Substitutions at the interface of a minibinder with adenylyl-sulfate kinase

The target is a bacterial adenylyl-sulfate kinase.

Target sequence: MTNERPIIWITGQPGAGKSTVGRALLQSLQEAGEDAFLVDGDDLRALTENADYSPAGREANIRRAQDIALYLSRQGRIAIVAVVAPFRWMREEFKARAFVKEVFVHTSEVRGREHYHSEAYGAPESDYLDLDTTDVSVEEGVGAIRSFVGLD

Starting binder sequence: MARRKKKLSKEEFKKEIQKILKKYKKEFKKEFDNDPEIDKVFERIEKVVEKFLKREKIKTELQQKKSIIQVYIDIYVAYVDYKEKYKKRKRRR

Predicted complex (target, then binder):
Amino acid sequence: MTNERPIIWITGQPGAGKSTVGRALLQSLQEAGEDAFLVDGDDLRALTENADYSPAGREANIRRAQDIALYLSRQGRIAIVAVVAPFRWMREEFKARAFVKEVFVHTSEVRGREHYHSEAYGAPESDYLDLDTTDVSVEEGVGAIRSFVGLD
Amino acid sequence: MARRKKKLSKEEFKKEIQKILKKYKKEFKKEFDNDPEIDKVFERIEKVVEKFLKREKIKTELQQKKSIIQVYIDIYVAYVDYKEKYKKRKRRR
């Protein structure tokens, strides 16, 4: 049904600005009166004592983030998710069963083809916002995300 | 008379959060037979909550309410994870 609110899923390599943008977005939406909450991948790992960065450990952390985000969305709340989620199949599967707005965050340093092409599943195939934080301020990035998700 | 007492002071707000954590720690201990691992679970929750409170600019009563919901979310995450691990430890026998 349509009581569902968007899950704003922010992905990108470590150091690309996911948490910074996610926290700023959280504050911006809450100041605007939106019922928004942050699901931070590092916080999830701390809460669940998950220090496993193998594919299995990353999958477990991503699934936890998906479950929490879906729970929030179904309560009519906006979930902002900031998690390293390199597995395209998991992102596409989740988009098929939830109201997801994907935001891919990167910088020009990470635009070096050599290391991010092999991890190329940082960029979604379709229906996402590409947020280059090299020359875009946090405020500009938050504005772009809000416009993308329809929460101007 | 404090007719418009809406927003808690920083000290009152932290005490309210500690009260919530203390309450749920007791509920965990009751449900899981005083498992000593529960103390460690709540140490982790406390650290995550403190990190959140230091990072976030909590200026209004509405922001305080939303922060409390965030604390409940953290407790819920820890509960689901701990419960699964507890069941696994009991099944190993």
């Amino acid at each position: 049904m349509t009581n569902e609110r968007p899950i704003i899923w922010i992905t990108g390599q470590p150091g690309a600005g996911k948490s910074t943008v996610g926290r700023a977005l959280l504050q911006s939406l809450q100041e605007a009166g939106e019922d928004a909450f942050l699901v931070d991948g590092d916080d999830l790992r701390a809460l669940t004592e998950n220090a496993d960065y193998s594919p299995a450990g990353r999958e477990a952390n991503i699934r936890r983030a998906q479950d929490i985000a879906l729970y929030l969305s179904r309560q009519g709340r906006i979930a902002i998710v900031a998690v390293v989620a390199p597995f395209r199949w998991m992102r596409e599967e989740f988009k098929a069963r939830a109201f997801v707005k994907e935001v891919f965050v990167h910088t020009s340093e990470v635009r070096g083809r050599e290391h991010y092409h092999s991890e190329a599943y940082g960029a979604p195939e379709s229906d996402y916002l590409d947020l280059d934080t090299t020359d875009v301020s946090v405020e500009e990035g938050v504005g772009a995300i809000r416009s993308f998700v329809g929460l101007d | 008379m404090a007719r418009r007492k809406k927003k808690l002071s920083k000290e009152e707000f932290k005490k309210e959060i500690q009260k919530i954590l203390k309450k749920y720690k007791k509920e965990f201990k009751k449900e899981f037979d005083n498992d000593p691992e529960i103390d460690k679970v709540f140490e982790r929750i406390e650290k995550v909550v403190e990190k959140f409170l230091k990072r976030e600019k909590i200026k209004t009563e509405l922001q305080q309410k939303k922060s409390i919901i965030q604390v409940y979310i953290d407790i819920y995450v820890a509960y689901v994870d701990y419960k699964e691990k507890y069941k696994k430890r009991k099944r190993r026998r």

All structures and outcomes described here are computed predictions, and none has been measured experimentally.

1. The first variant changes binder Lys66 to Gln in helix 3, where the lysine rests against target Gln30 and Phe37, hydrogen bonds to the Glu34 backbone and forms a salt bridge with Asp35. Predicted binding is sharply up. The glutamine gives up the salt bridge but keeps the other contacts, which suggests that the site needs a long polar side chain more than a positive charge. This variant becomes the parent, the design on which further substitutions are made and against which they are judged.

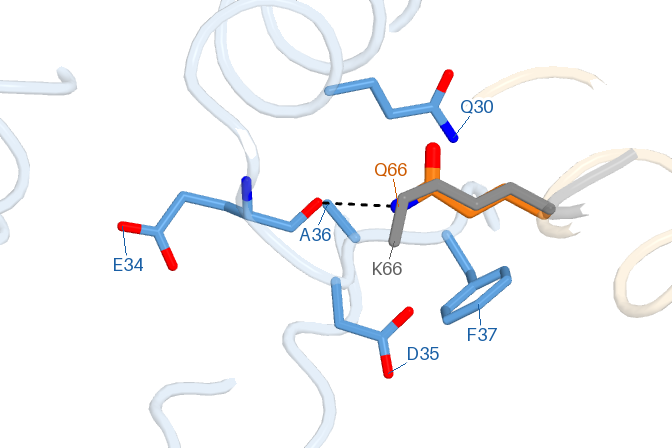
Lys66 to Gln, with the old side chain in gray, the new one in orange and target Gln30, Glu34, Asp35 and Phe37 in blue. The close-ups each come from a single predicted structure, whose polar contacts are dashed; the text goes by what most predictions agree on, which may be fewer bonds.

2. Binder Lys57, a loop residue whose backbone hydrogen bonds to target Gln27, is changed to Trp. The variant's predicted affinity decreases greatly, and the parent is kept. No reliable bound arrangement emerges. Although the original contact uses the main chain, a bulky ring may disturb the loop shape that presents it.

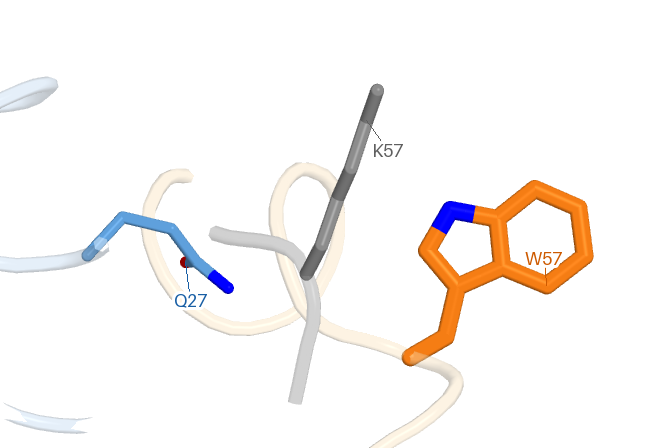
Lys57 to Trp, overlaid on the parent's pose, with target Gln27.

3. This variant combines Arg44 to His in binder helix 2 with Asp74 to Ala in helix 3. The arginine lies against target Glu49 in a salt bridge, and the aspartate contacts target Leu47. The computed outcome for engagement of the target is a large loss, and both substitutions are dropped. The binder cannot be placed with confidence. A shorter, mostly neutral histidine would probably pair less well with the glutamate, but either change could be responsible.

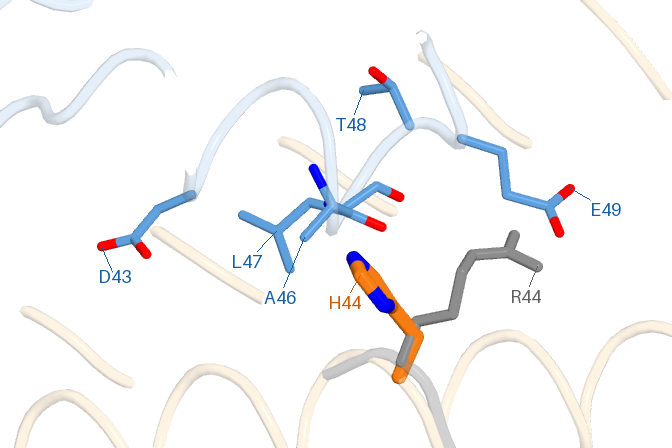
Arg44 to His, overlaid on the parent's pose, with target Asp43, Leu47 and Glu49.

4. Binder Gln63, which sits in helix 3 against target Gln30, is changed to Met. Under this variant, interaction with the target is expected to be favoured. Met63 contacts both Gln30 and Glu31 of the target, while binder Phe52 gains contact with target Leu26 and binder Lys59 with target Glu31. The flexible, nonpolar methionine plausibly fits along the carbon stems of the polar target side chains and helps the surrounding region settle. The variant becomes the parent.

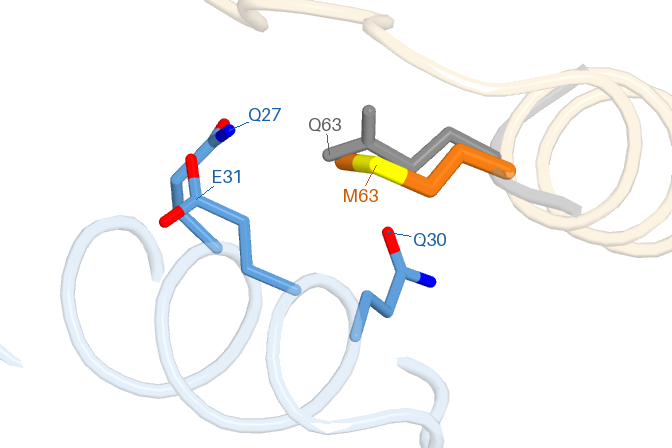
Gln63 to Met, with target Gln27, Gln30 and Glu31.

5. Lys57 to Tyr in the binder loop is paired with Ala78 to Asn in helix 3. The lysine's backbone bonds to target Gln27, and the alanine only grazes target Leu47. The predicted effect on binding, judged against the parent, is a severe reduction, so neither is retained. The complex has no well-defined arrangement. An aromatic residue at position 57 again accompanies a loss, although its effect cannot be separated from that of the asparagine.

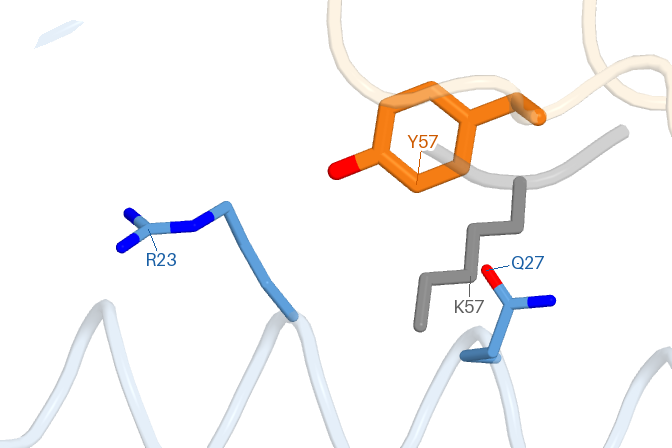
Lys57 to Tyr, superimposed on the parent's pose, with target Arg23 and Gln27.

6. Binder Glu56, a loop residue in marginal contact with target Arg23, Leu26 and Gln27, is changed to His. Modelled binding is steeply down, and the parent stands. No dependable pose is available to explain the result. The histidine may fit poorly among the neighbours it has in this parent, or the lost negative charge may matter in these surroundings.

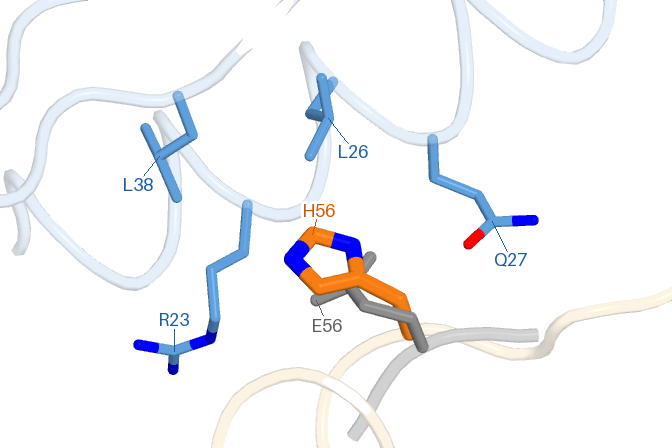
Glu56 to His, superimposed on the parent's pose, with target Arg23, Leu26 and Gln27.

7. In helix 3, binder Asp81 is changed to Ser. The aspartate touches target Thr48 and forms a salt bridge with target Arg64. Predicted affinity is essentially maintained, and the substitution is not adopted. The serine loses the salt bridge but stays against Thr48 and hydrogen bonds to its backbone. Elsewhere, binder Arg44 gains a hydrogen bond to the target Ala46 backbone and binder Lys85 a salt bridge with target Glu49, while binder Ile73 leaves target Phe37. These gains and losses appear to cancel.

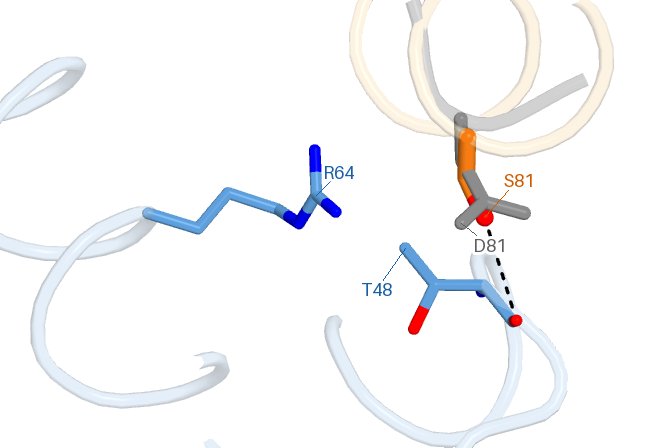
Asp81 to Ser, with target Thr48 and Arg64.

8. Binder Arg55 in helix 2 is changed to Trp. The arginine lies against target Arg23, bringing like charges close together. The outcome for predicted engagement is a heavy loss, and the parent is kept. The variant finds no convincing position on the target. Removing an apparent repulsion is therefore not enough, perhaps because the rigid indole cannot reproduce the fit of a long, flexible side chain.

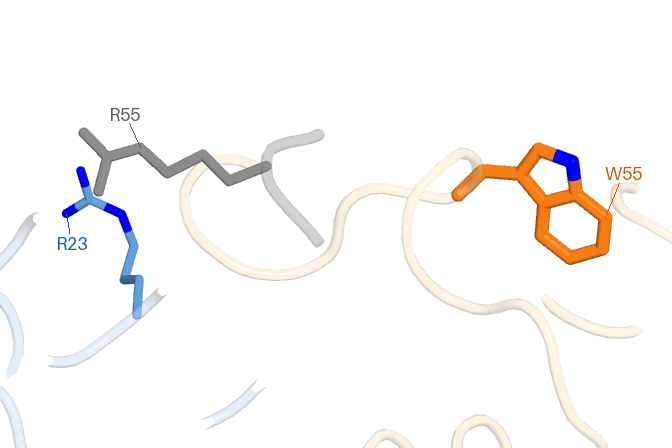
Arg55 to Trp, laid onto the parent's pose, with target Arg23.

9. Binder Lys85, which reaches from helix 3 to hydrogen bond with the backbone of target Thr48, is changed to Asn. Interaction with the target is predicted to be disfavoured, and the change is discarded. Asn85 makes no persistent contact with the target, probably because it lacks the reach and the charged donor group of lysine.

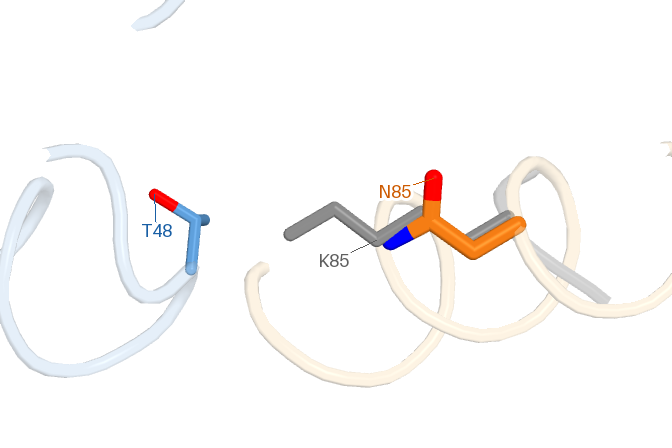
Lys85 to Asn, with target Thr48.

10. Binder Arg55, the helix 2 neighbour of target Arg23, is now changed to Tyr. The computed effect on binding is a large reduction relative to the parent, which is retained. As with tryptophan, the bound arrangement is uncertain. A smaller ring bearing a hydroxyl is no remedy, suggesting that the flexibility or charge of arginine matters here.

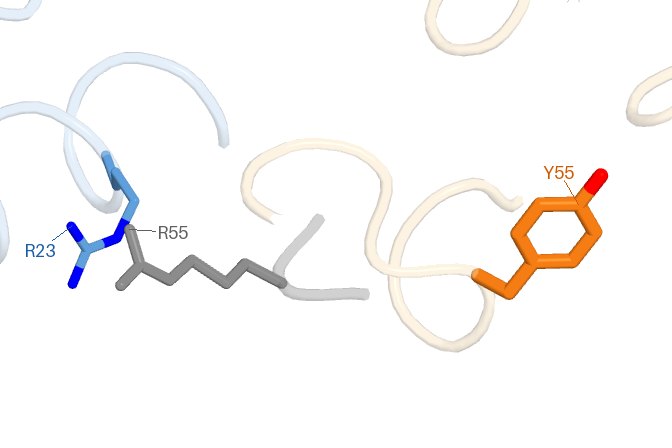
Arg55 to Tyr, laid onto the parent's pose, with target Arg23.

11. Binder Lys85 is changed to Gln, again replacing the side chain that bonds to the target Thr48 backbone. Predicted binding is far down, and the parent stands. Gln85 holds no stable target contact, although binder Arg44 gains a hydrogen bond to the target Leu47 backbone. Neither amide appears able to stand in for the lysine's amine, but the contacts do not explain why the longer one fares worse.

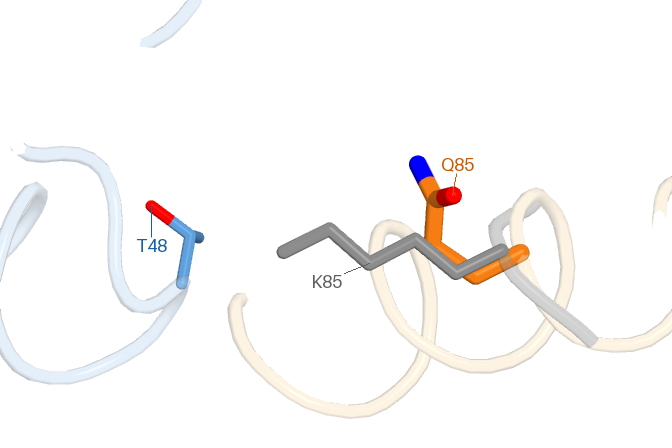
Lys85 to Gln, with target Thr48.

12. Arg44 to Lys in binder helix 2 is combined with Asp74 to Leu in helix 3. The original residues form a salt bridge with target Glu49 and touch target Leu47, respectively. The variant's modelled affinity decreases sharply, and it is set aside. Lys44 preserves the salt bridge and Leu74 still meets Leu47, so the contacts do not account for the loss, and neither substitution can be singled out.

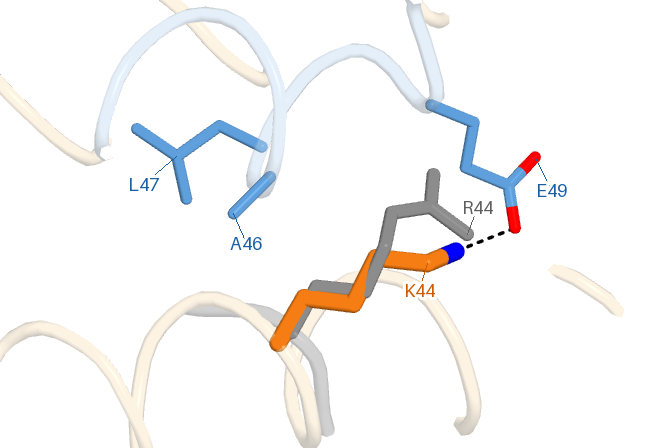
Arg44 to Lys, with target Ala46, Leu47 and Glu49.

13. Binder Arg44, the salt-bridge partner of target Glu49, is changed to Glu with no accompanying substitution. The predicted outcome for engagement is a large loss, leaving the parent in place. No trustworthy pose is obtained. The likely reason is that charge reversal replaces an attraction with repulsion between neighbouring carboxylates.

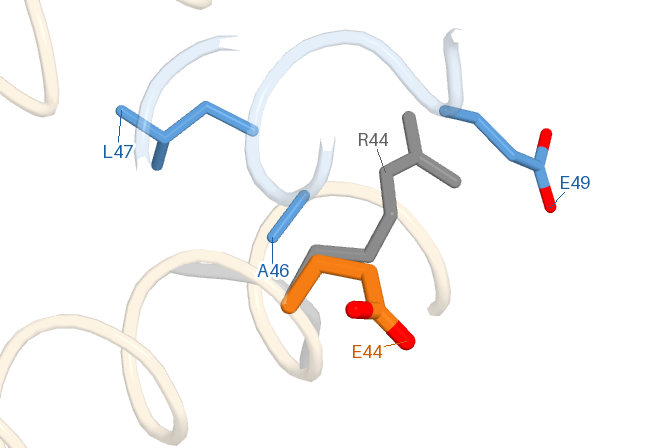
Arg44 to Glu, overlaid on the parent's pose, with target Ala46, Leu47 and Glu49.

14. Val49 to Thr and Arg55 to Tyr are made together in binder helix 2. The valine has no lasting target contact, whereas the arginine adjoins target Arg23. Interaction is expected to be strongly disfavoured, and neither change is kept. The binder's placement is unresolved. Tyr55 alone already gives a large loss, so the threonine evidently fails to rescue it, and its own effect remains unknown.

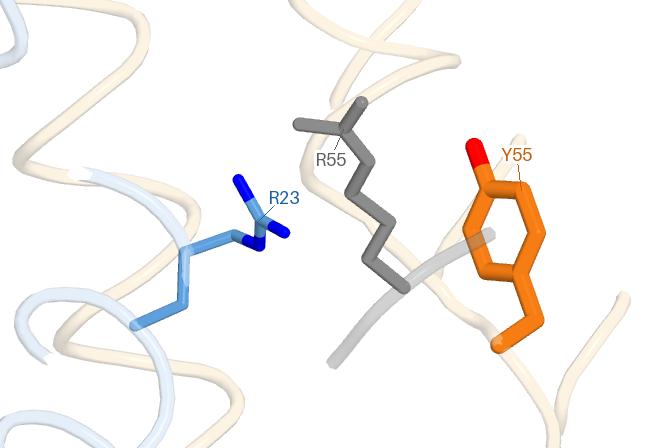
Arg55 to Tyr, overlaid on the parent's pose, with target Arg23.

15. Binder Ala78, in light contact with target Leu47 from helix 3, is changed to Arg. Against the parent, the effect on predicted binding is a steep reduction, and the change is rejected. The variant has no clear binding arrangement. Together with the earlier variant containing Asn78, this suggests that a larger polar or charged group is hard to accommodate beside the nonpolar leucine.

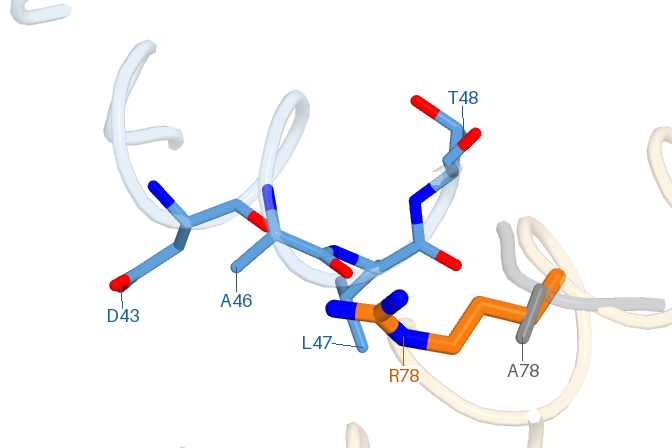
Ala78 to Arg, superimposed on the parent's pose, with target Ala46, Leu47 and Thr48.

16. Binder Gln70 in helix 3, which hydrogen bonds to the backbone of target Leu38, is changed to Leu. Computed binding is down by a wide margin, and the parent is kept. Leu70 only brushes Leu38. Binder Gln66 gains a hydrogen bond to target Gln30, but binder Phe52, Lys59 and Ile73 lose contact with target Leu26, Glu31 and Phe37, respectively. A leucine side chain cannot hydrogen bond, and the scattered losses suggest that the glutamine helps align the wider interface.

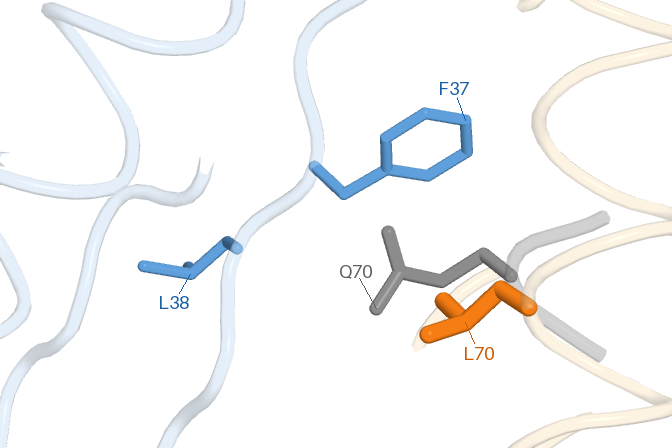
Gln70 to Leu, with target Phe37 and Leu38.

17. Phe52 to Asn in binder helix 2 is combined with Glu56 to His in the loop. The phenylalanine rests on target Leu26, and the glutamate lightly touches target Arg23, Leu26 and Gln27. The variant's predicted affinity increases, and both substitutions are kept. Asn52 hydrogen bonds to target Asp43, while His56 lies against target Leu26 and Gln27 and hydrogen bonds to Gln27 and Gln30. Binder Ile73 loses contact with target Phe37. Since His56 alone is strongly unfavourable in the same parent, removing the phenyl ring may free room for the histidine beside Leu26. Asn52 is not tested alone.

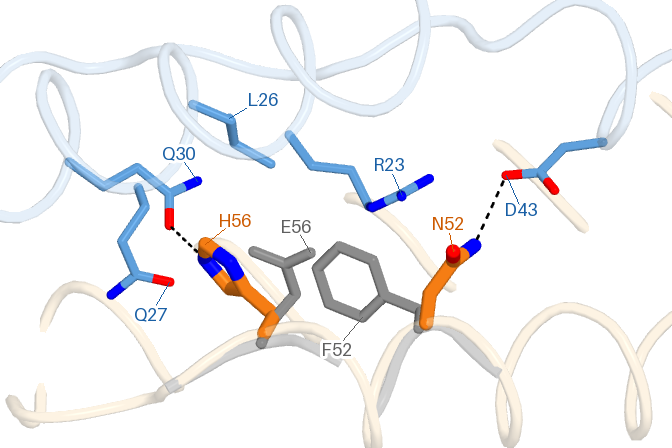
Glu56 to His and Phe52 to Asn, with target Leu26, Gln27, Gln30 and Asp43.

The best design overall is variant 17, which carries Phe52 to Asn, Glu56 to His, Gln63 to Met and Lys66 to Gln. Its predicted binding is far better than that of the starting design, and its interface is modelled with confidence.

Final binder sequence: MARRKKKLSKEEFKKEIQKILKKYKKEFKKEFDNDPEIDKVFERIEKVVEKNLKRHKIKTELMQKQSIIQVYIDIYVAYVDYKEKYKKRKRRR

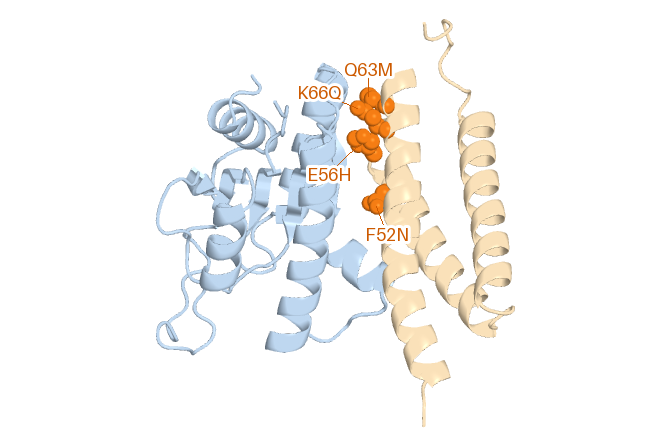
The final complex, with the target in pale blue, the binder in pale orange and side chains that differ from the start as orange spheres.

Against this target, the predictions favour a nonpolar centre bordered by well-placed polar side chains. Binder Ile45, Val48 and Val77 gather around target Leu47, with Val77 also reaching target Leu44 and Ile68, while binder Ile69 and Ile73 cover target Phe37 and Leu72. These binder positions are never varied, so their importance is inferred from contacts alone. Around them, the preferred binder residues are Arg44 opposite target Glu49, and the long hydrogen-bonding side chains Gln66, Gln70 and Lys85, which reach the target backbone at Glu34, Leu38 and Thr48. The target helix bearing Leu26 to Glu31 is best matched by a flexible, nonpolar Met63 and by His56, provided that the histidine is accompanied by Asn52. Binder position 81 accepts either Asp or Ser.

The predictions disfavour aromatic rings at binder positions 55 and 57, a negative charge at 44, leucine at 70, arginine in place of the small Ala78, and amides at 85. They also caution against judging by charge pairing alone: the salt bridges at binder positions 66 and 81 appear dispensable, whereas binder Arg55 is preferred to the replacements tried even though it sits beside a target arginine.